The target is a bacterial phage gp6-like head-tail connector protein: MNGKPVSTEEFKKFLNLEGIDLDEDALELTLDAAISYCNKRNETEYTKDNCPKEVRLAILGLATHYFENRTGDASQSQTVVLKGVDRLLDIAREKISL

The starting binder is an antibody Fv: VH: QVQLVQSGAEVKKPGASVKVSCKAFGYTRTWVFTHWVRQAPGQGLEWVGWILLKLGVTKYAQKFQGRVTMTRDTSISTAYMELSRLRSDDTAVYYCARPPLFLLFNNEEVWGQGTMVTVSS VL: DIQMTQSPSSVSASVGDRVTIACRASQDIFFKLNWYQQRPGKAPQLLIYAATYLESGVPSRFSGSGSGTDFTLTINSLQPEDFATYYCQQDYDHPFTFGGGTKLEIK

Co-folded model of the target and the binder:
């Protein structure tokens, strides 16, 4: 069962590149790596059914960075990206604690 | 840090074409859209389309389909928008903008200064 | 096309006031909503992206809220430089449509 919090198709939609011929294996790999980071960081197995907006944004932003960085054409430094990702993940944890 | 400089104002007659350029200074990355947005005098903003510099892929608003062509020359970091069969209601300031491909965690969206295109007989 | 309906079309306010601007999408656009400020004679500038997140360098008196179809820009304690026109824009689906704009004028 594929209960991923963000699908490869949603990732392409987020990029505004639906219908564009891209390296689908690279998209899936980078998306899965981003999901793994966010799951580990918040100690949660996020799924399609339990993923808050902030986590979805964190996954998308990090996957985008991973995808760009494969070609050396990243738009932002990893430090800036991870700071923003971690902030979003922290917001999601705070909501659970309340 | 990043700057977009557009070509100068144009005055055209109905039926002519105009080609506006948008040159980027300060970075060389190619996973970036160049959007074109226009604003008629006293009016709101209207999205014309985008080109993705990396791939040369374009999307246009249906209203402009068949009259607009967007191209780029990555060797000089320049995007172009050409609008043909001009009408008086095409009179507007035309802006280019380069949001990142992935609009998250950054302040890199930058706009050109605008190019006034006036269409009059 | 996704229609973006912005209200009010204009508002008069004084320095120090709180202003709220609404934007409604004709379909669910999730969080893919941006807010722009345009000062007279200038190009637009991004204020808020993904409905709620401030662009770098934007003062904290600006805030965005909403998701789905209903979105709000709030400006707390207006400053002289805030008198401008504000646009919402969706970037969920092509074409990336703008709202009609809200002109914020000094009372």
């Amino acid at each position: 069962m594929n209960g991923k919090p963000v699908s490869t198709e949603e990732f392409k939609k987020f990029l505004n590149l639906e219908g564009i011929d891209l390296d689908e294996d690279a998209l899936e790999l980078t998306l899965d790596a981003a999901i793994s980071y966010c799951n580990k960081r918040n100690e949660t197995e996020y799924t399609k059914d339990n993923c808050p907006k902030e986590v979805r944004l964190a996954i998308l932003g990090l996957a985008t960075h991973y995808f760009e960085n494969r070609t050396g054409d990243a738009s932002q430094s990893q430090t800036v990206v991870l700071k923003g990702v971690d902030r979003l993940l922290d917001i999601a944890r705070e909501k659970i604690s309340l | 840090q990043v700057q977009l400089v557009q070509s100068g104002a144009e005055v055209k007659k109905p039926g002519a074409s105009v080609k506006v350029s948008c040159k980027a200074f300060g970075y060389t990355r190619t996973w970036v859209f160049t959007h074109w947005v226009r604003q008629a005098p006293g009016q709101g903003l209207e999205w014309v389309g985008w080109i993705l510099l990396k791939l040369g892929v374009t999307k246009y608003a249906q209203k402009f389909q068949g009259r607009v062509t967007m191209t780029r020359d990555t060797s000089i970091s320049t995007a172009y928008m050409e609008l043909s069969r001009l009408r008086s209601d095409d009179t507007a300031v035309y802006y280019c903008a380069r949001p990142p491909l992935f609009l998250l965690f950054n302040n890199e969206e930058v706009w050109g200064q605008g190019t006034m295109v006036t269409v009059s007989s | 096309d996704i229609q973006m309906t912005q209200s009010p079309s204009s508002v008069s306010a004084s320095v120090g006031d709180r202003v709220t601007i609404a934007c409604r999408a004709s379909q669910d656009i999730f969080f893919k909503l941006n807010w722009y400020q345009q000062r007279p004679g200038k190009a637009p500038q991004l204020l808020i992206y993904a409905a709620t997140y401030l662009e770098s360098g934007v003062p904290s008196r600006f805030s965005g809220s909403g998701s789905g179809t209903d979105f709000t820009l709030t400006i707390n304690s207006l400053q002289p430089e805030d008198f401008a026109t504000y646009y919402c824009q969706q970037d969920y689906d092509h074409p990336f449509t703008f709202g009609g704009g809200t002109k914020l004028e000094i009372k």

Binder residues carry H: or L: for the heavy or light chain, and target residues have no prefix. Numbering is sequential along each chain, not an antibody scheme. All structures and outcomes here come from prediction rather than measurement.

The site is mostly helical, with a nonpolar surface formed by F14, L15, L57, G61 and L88. CDR-H3 lays leucines and phenylalanines across it, while the light chain covers the side toward K13 and K53. CDR-H1 and CDR-H2 reach the target loops bearing L17, I20 and D73. Each variant is built on the incumbent, the best design so far, and compared with it.

## Variant 1: H:E108D/L:F96R

Once H:E108D/L:F96R is introduced, the binder is predicted to hold the target more loosely. L:F96, in CDR-L3, rests against N16, whereas the arginine finds no steady partner. H:F33 also loses L17, and L:Y92 loses its backbone hydrogen bond to K13. Since H:108, in CDR-H3, makes no lasting contact in either form, the arginine is the likelier cause, though a paired change cannot prove it. The start remains the incumbent.

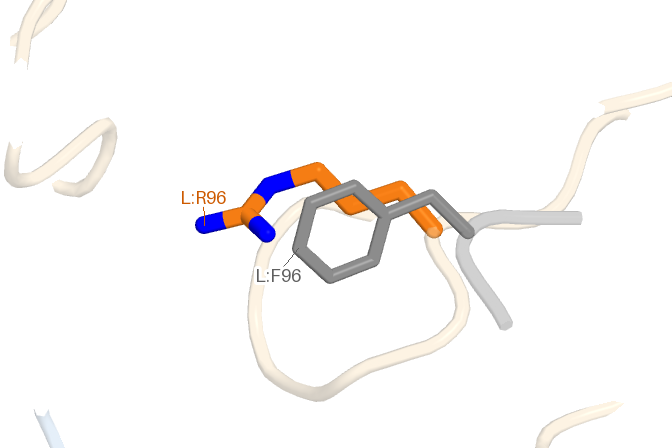
L:F96R, with the old binder laid onto the new pose, has the old side chain in gray and the new in orange; target residues, blue elsewhere, are too distant to draw. The close-ups each come from a single predicted structure, whose polar contacts are dashed; the text follows the consensus of the predictions, so the two can differ.

## Variant 2: H:E108V/L:D93E

Per the model, H:E108V/L:D93E probably leaves recognition of the target intact. In CDR-L3, L:D93 forms a salt bridge with K13 but sits near the like-charged E18. The longer glutamate only grazes K13 and is no longer close to E18, so a lost attraction and a relieved repulsion may cancel. H:V108 stays off the target, and neither substitution is kept.

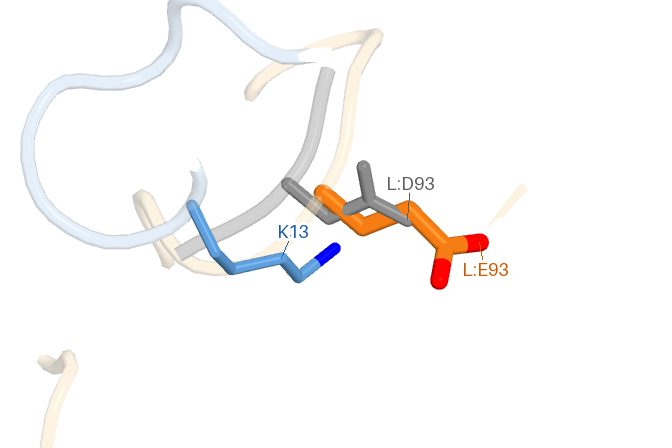
L:D93E is shown beside target K13.

## Variant 3: L:K32M/L:T52W

The L:K32M/L:T52W variant is expected to lose affinity. L:K32, in CDR-L1, donates a hydrogen bond to the F14 backbone, which a methionine side chain cannot do. In CDR-L2, tryptophan lies against K53 and E54, where threonine only brushed K53. The added surface apparently fails to repay the lost bond, and the pair is dropped.

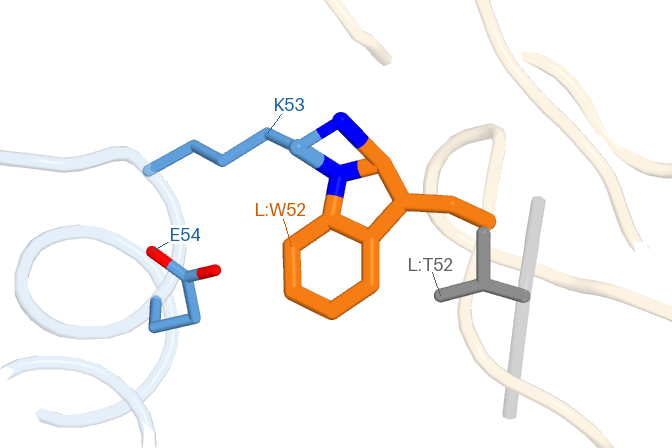
L:T52W is shown with target K53 and E54.

## Variant 4: H:E108H/L:F31Y

With H:E108H/L:F31Y, the modelled binder grips the target better. The CDR-L1 tyrosine keeps the phenylalanine's contacts with K53 and L57 but gives up F14. Elsewhere, H:W31 trades E68 for L22, H:L103 reaches Q76, and H:L104 gains L57 as L:Y53 leaves it.

H:H108 has no steady contact, but removing a negative charge there could alter how CDR-H3 sits. Neither substitution can take the credit alone, and both enter the new incumbent.

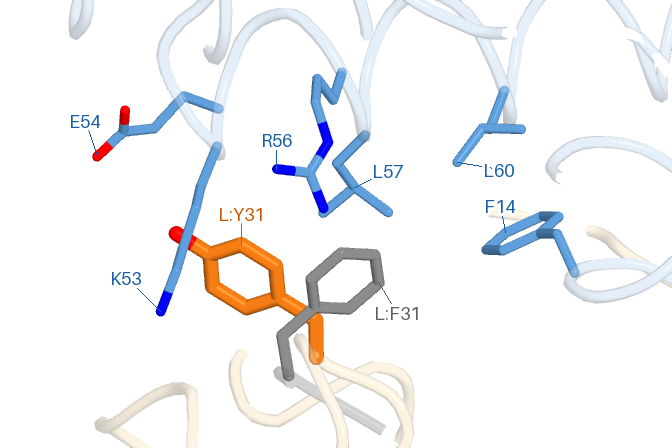
L:F31Y is shown among target F14, K53, E54, R56, L57 and L60.

## Variant 5: H:R29Q/H:L55N

Upon H:R29Q/H:L55N, the complex is predicted to form less readily. In CDR-H1, arginine's packing against D73 becomes a glutamine hydrogen bond to that residue's backbone. In CDR-H2, leucine skims I20, D21 and L22, while the polar asparagine skims only I20. H:L103 and H:N106 also let go of Q76, with H:N106 bonding to S75 instead. The new bonds seem not to cover these losses, so the incumbent stays.

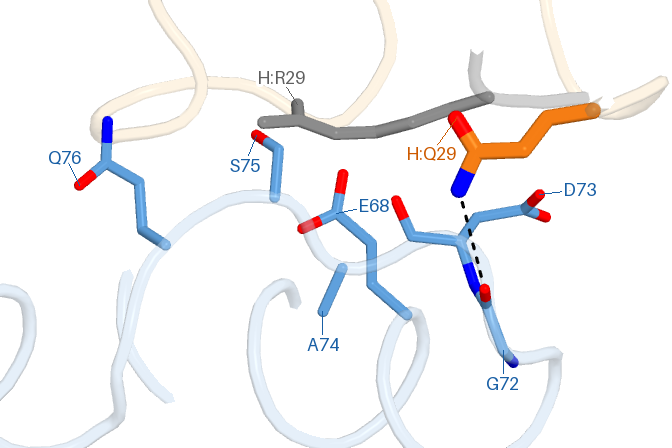
H:R29Q is shown with target E68 and the stretch from G72 to Q76.

## Variant 6: H:L101F/L:F30T

Once H:L101F/L:F30T is in place, computed binding is far looser. L:F30, in CDR-L1, nestles among K53, R56, L57 and L60, where leucines and the carbon stems of basic side chains suit a ring. The small threonine holds none of them. In CDR-H3, the bulkier H:F101 meets T64 and E68 in place of leucine's partner, L15. Either loss of nonpolar packing could be costly, and both substitutions are discarded.

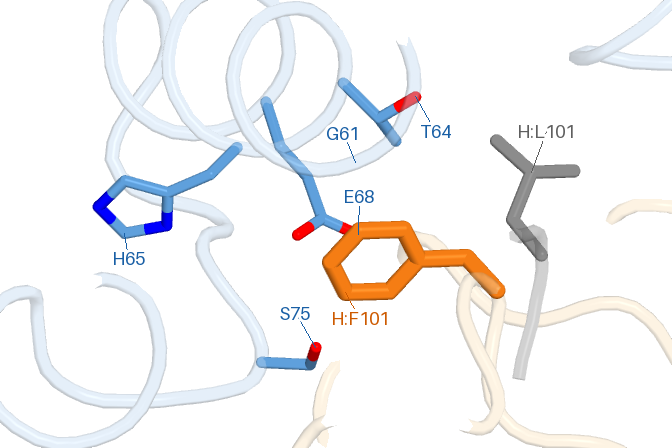
H:L101F is shown near target G61, T64, H65, E68 and S75, with the old binder laid onto the new pose.

## Variant 7: H:N106Y/L:Y53H

According to the model, H:N106Y/L:Y53H probably leaves recognition about the same. The CDR-H3 tyrosine loses asparagine's backbone hydrogen bond to Q76 but extends its packing to V80. In CDR-L2, L:Y53 bonds to R87 and leans on R87 and L88, whereas histidine merely grazes L57. The contacts do not fully explain why this costs so little. The incumbent is unchanged.

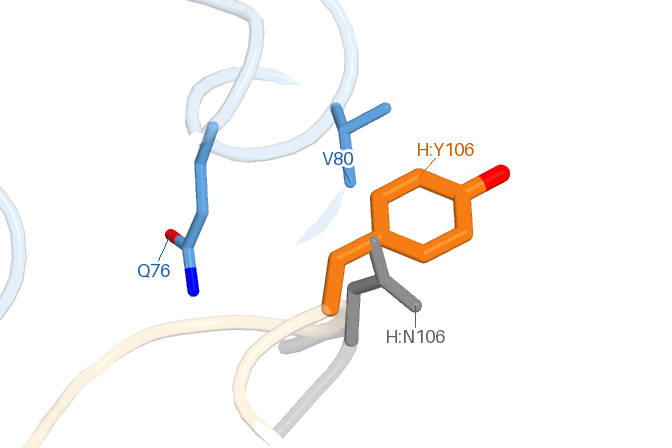
H:N106Y is shown with target Q76 and V80.

## Variant 8: H:T34N/L:Y53F

The H:T34N/L:Y53F variant is predicted to gain affinity. Without its hydroxyl, the ring at L:53 gives up the bond to R87 and settles against L57 and L88, a plausible home for a wholly nonpolar side chain. H:N106 meanwhile loses Q76. H:34, in CDR-H1, has no steady target contact before or after, though an indirect contribution remains possible. Both substitutions are carried forward.

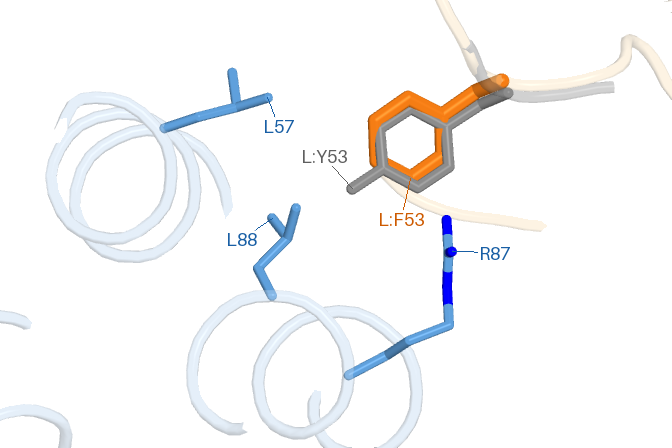
L:Y53F is shown with target L57, R87 and L88.

## Variant 9: H:P99K/H:F105G

With H:P99K/H:F105G, the binder is computed to grip the target better. Both positions lie in CDR-H3. Glycine gives up the ring's contact with G84 but keeps the backbone hydrogen bond to Q76, which needs no side chain. Neither proline nor lysine at H:99 engages the target.

Removing a proline and adding a glycine may let the loop relax and the binder seat differently. Consistent with that, H:R29 gains a salt bridge to E68, H:W31 regains E68, and H:L52 meets L17. This variant becomes the incumbent.

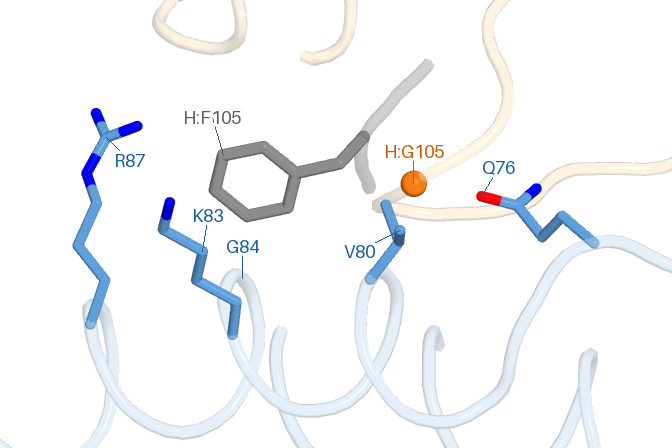
H:F105G is shown with target Q76, V80, K83, G84 and R87.

## Variant 10: H:L55M/H:N106H

Upon H:L55M/H:N106H, the modelled complex forms about as readily. Methionine lies more fully against I20 and L22 than leucine does, with no evident reward. Histidine preserves the Q76 hydrogen bond, which comes from the binder's backbone. The pair is not kept.

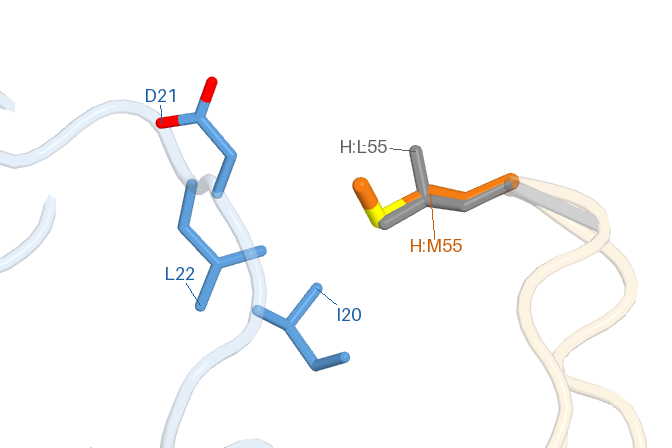
H:L55M is shown beside target I20, D21 and L22.

## Variant 11: H:R29K/H:F33L

Once H:R29K/H:F33L is made in CDR-H1, the binder is expected to bind more loosely. Lysine keeps the positive charge, yet leaves the E68 salt bridge for D73 and S75. The smaller H:L33 scarcely reaches L17, which the phenylalanine covers. Both changes look conservative, but each seems to spoil a particular fit, despite new backbone bonds from H:T30 and H:W31 to D73. The incumbent stands.

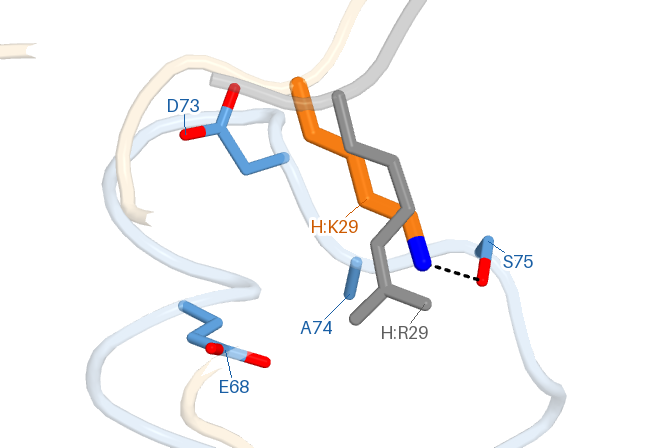
H:R29K is shown with target E68, D73, A74 and S75.

## Variant 12: H:N106F/L:Y31N

Per the model, H:N106F/L:Y31N probably impairs recognition severely. The short, polar L:N31 loses the tyrosine's hold on K53 and L57. H:F106 loses the backbone bond to Q76 and only brushes Q76 and V80. The H:R29 salt bridge also disappears. Because variants 7 and 10 tolerate rings at H:106, suspicion falls mainly on L:Y31N. Neither substitution is retained.

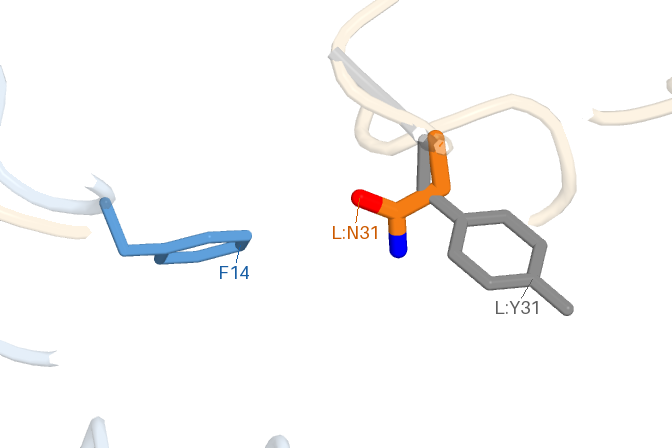
L:Y31N is shown near target F14, with the old binder laid onto the new pose.

## Variant 13: H:R29Y/L:F30E

The H:R29Y/L:F30E variant is predicted to lose affinity. Tyrosine at H:29 touches S75 and cannot replace the salt bridge to E68. Glutamate at L:30 might seem a match for K53 and R56, but it makes no steady contact, whereas phenylalanine engages both along with F14, L57 and L60. As in variant 6, this patch appears to favor nonpolar bulk. The pair is set aside.

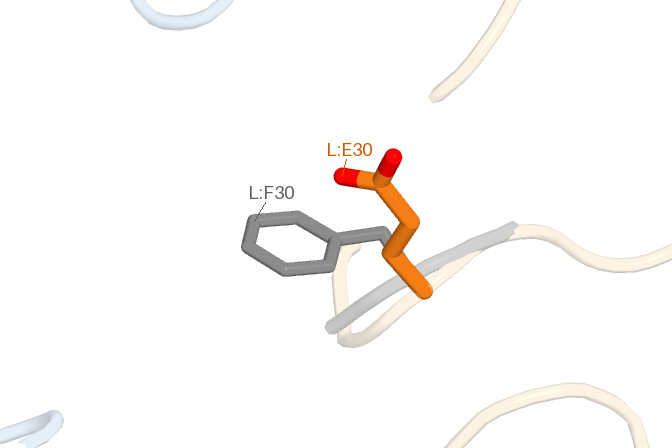
L:F30E is shown with the old binder laid onto the new pose and no target residue near enough to draw.

## Variant 14: H:L103Y/L:Y92W

With H:L103Y/L:Y92W, the predicted grip is about the same. In CDR-H3, tyrosine keeps Q76, exchanges H65 for V81 and bonds to the S77 backbone. In CDR-L3, tryptophan stays against K13 and adds backbone hydrogen bonds to K13 and N16. Interface hydrogen bonds replace bonds to water, which may be why these bring no clear gain. The incumbent is retained.

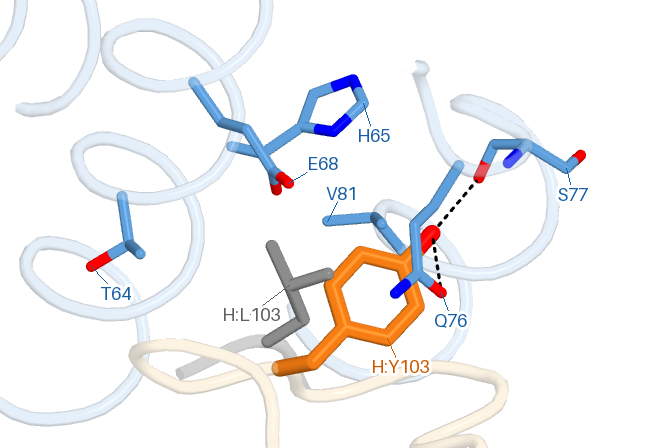
H:L103Y is shown among target T64, H65, E68, Q76, S77 and V81.

## Variant 15: H:L101S/L:Y31W

Upon H:L101S/L:Y31W, the complex is computed to form far less readily. Serine bonds to E68 but abandons leucine's contacts with L15 and T64, and H:R29 loses its bridge to E68. Tryptophan at L:31 keeps L57 while shifting from K53 to F14 and L60. Both replacements tried at H:101 lose L15 and accompany large drops, suggesting that leucine fits best, although neither is tested alone. This pair is also dropped.

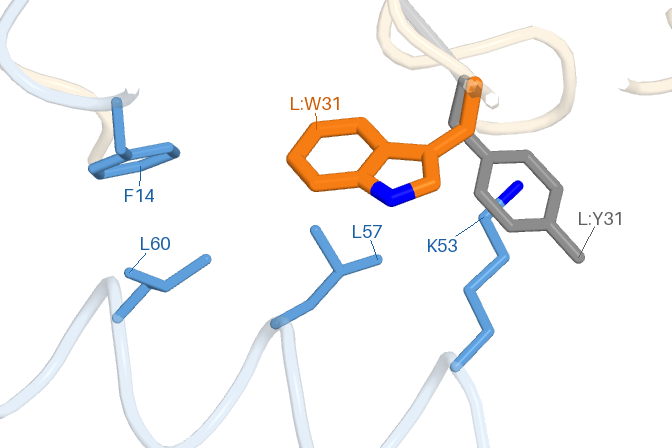
L:Y31W is shown with target F14, K53, L57 and L60, with the old binder laid onto the new pose.

## The resulting design

Variant 9 is the overall best, carrying H:T34N/H:P99K/H:F105G/H:E108H/L:F31Y/L:Y53F. It is predicted to bind far better than the start, and its interface is modelled with confidence.

Its sequence is: VH: QVQLVQSGAEVKKPGASVKVSCKAFGYTRTWVFNHWVRQAPGQGLEWVGWILLKLGVTKYAQKFQGRVTMTRDTSISTAYMELSRLRSDDTAVYYCARKPLFLLGNNHEVWGQGTMVTVSS VL: DIQMTQSPSSVSASVGDRVTIACRASQDIFYKLNWYQQRPGKAPQLLIYAATFLESGVPSRFSGSGSGTDFTLTINSLQPEDFATYYCQQDYDHPFTFGGGTKLEIK

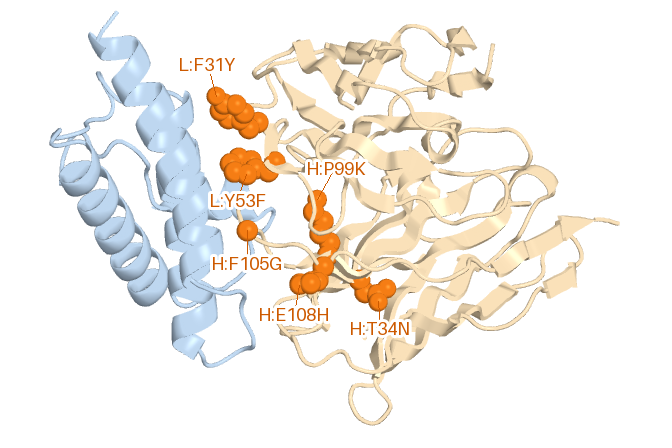
The whole final complex shows the target in pale blue, the binder in pale orange and the side chains that differ from the start as orange spheres.

## What this target wants

Because substitutions come in pairs, preferences at single positions are inferences. The predictions favor aromatic rings along the helix from K53 to L60, with phenylalanine at L:30 and tyrosine at L:31, plus phenylalanine at L:53 beside L88. In CDR-H3 they favor leucine at H:101 against L15 and T64, with H:F102 and H:L104 covering G61. The backbone at H:105 and H:106 holds Q76, and glycine suffices at H:105.

Around this core, the favored design keeps H:R29 paired with E68, H:W31 against F67 and D73, H:F33 on L17, L:K32 bonded to the F14 backbone and L:F96 against N16. There appears to be more latitude at H:103, L:92 and L:93.

The predictions argue against small or charged replacements for the rings at L:30, L:31 and L:96, and against exchanging H:R29, H:L101 or L:K32. They favor preserving these fits over adding bulk or hydrogen bonds around the edge.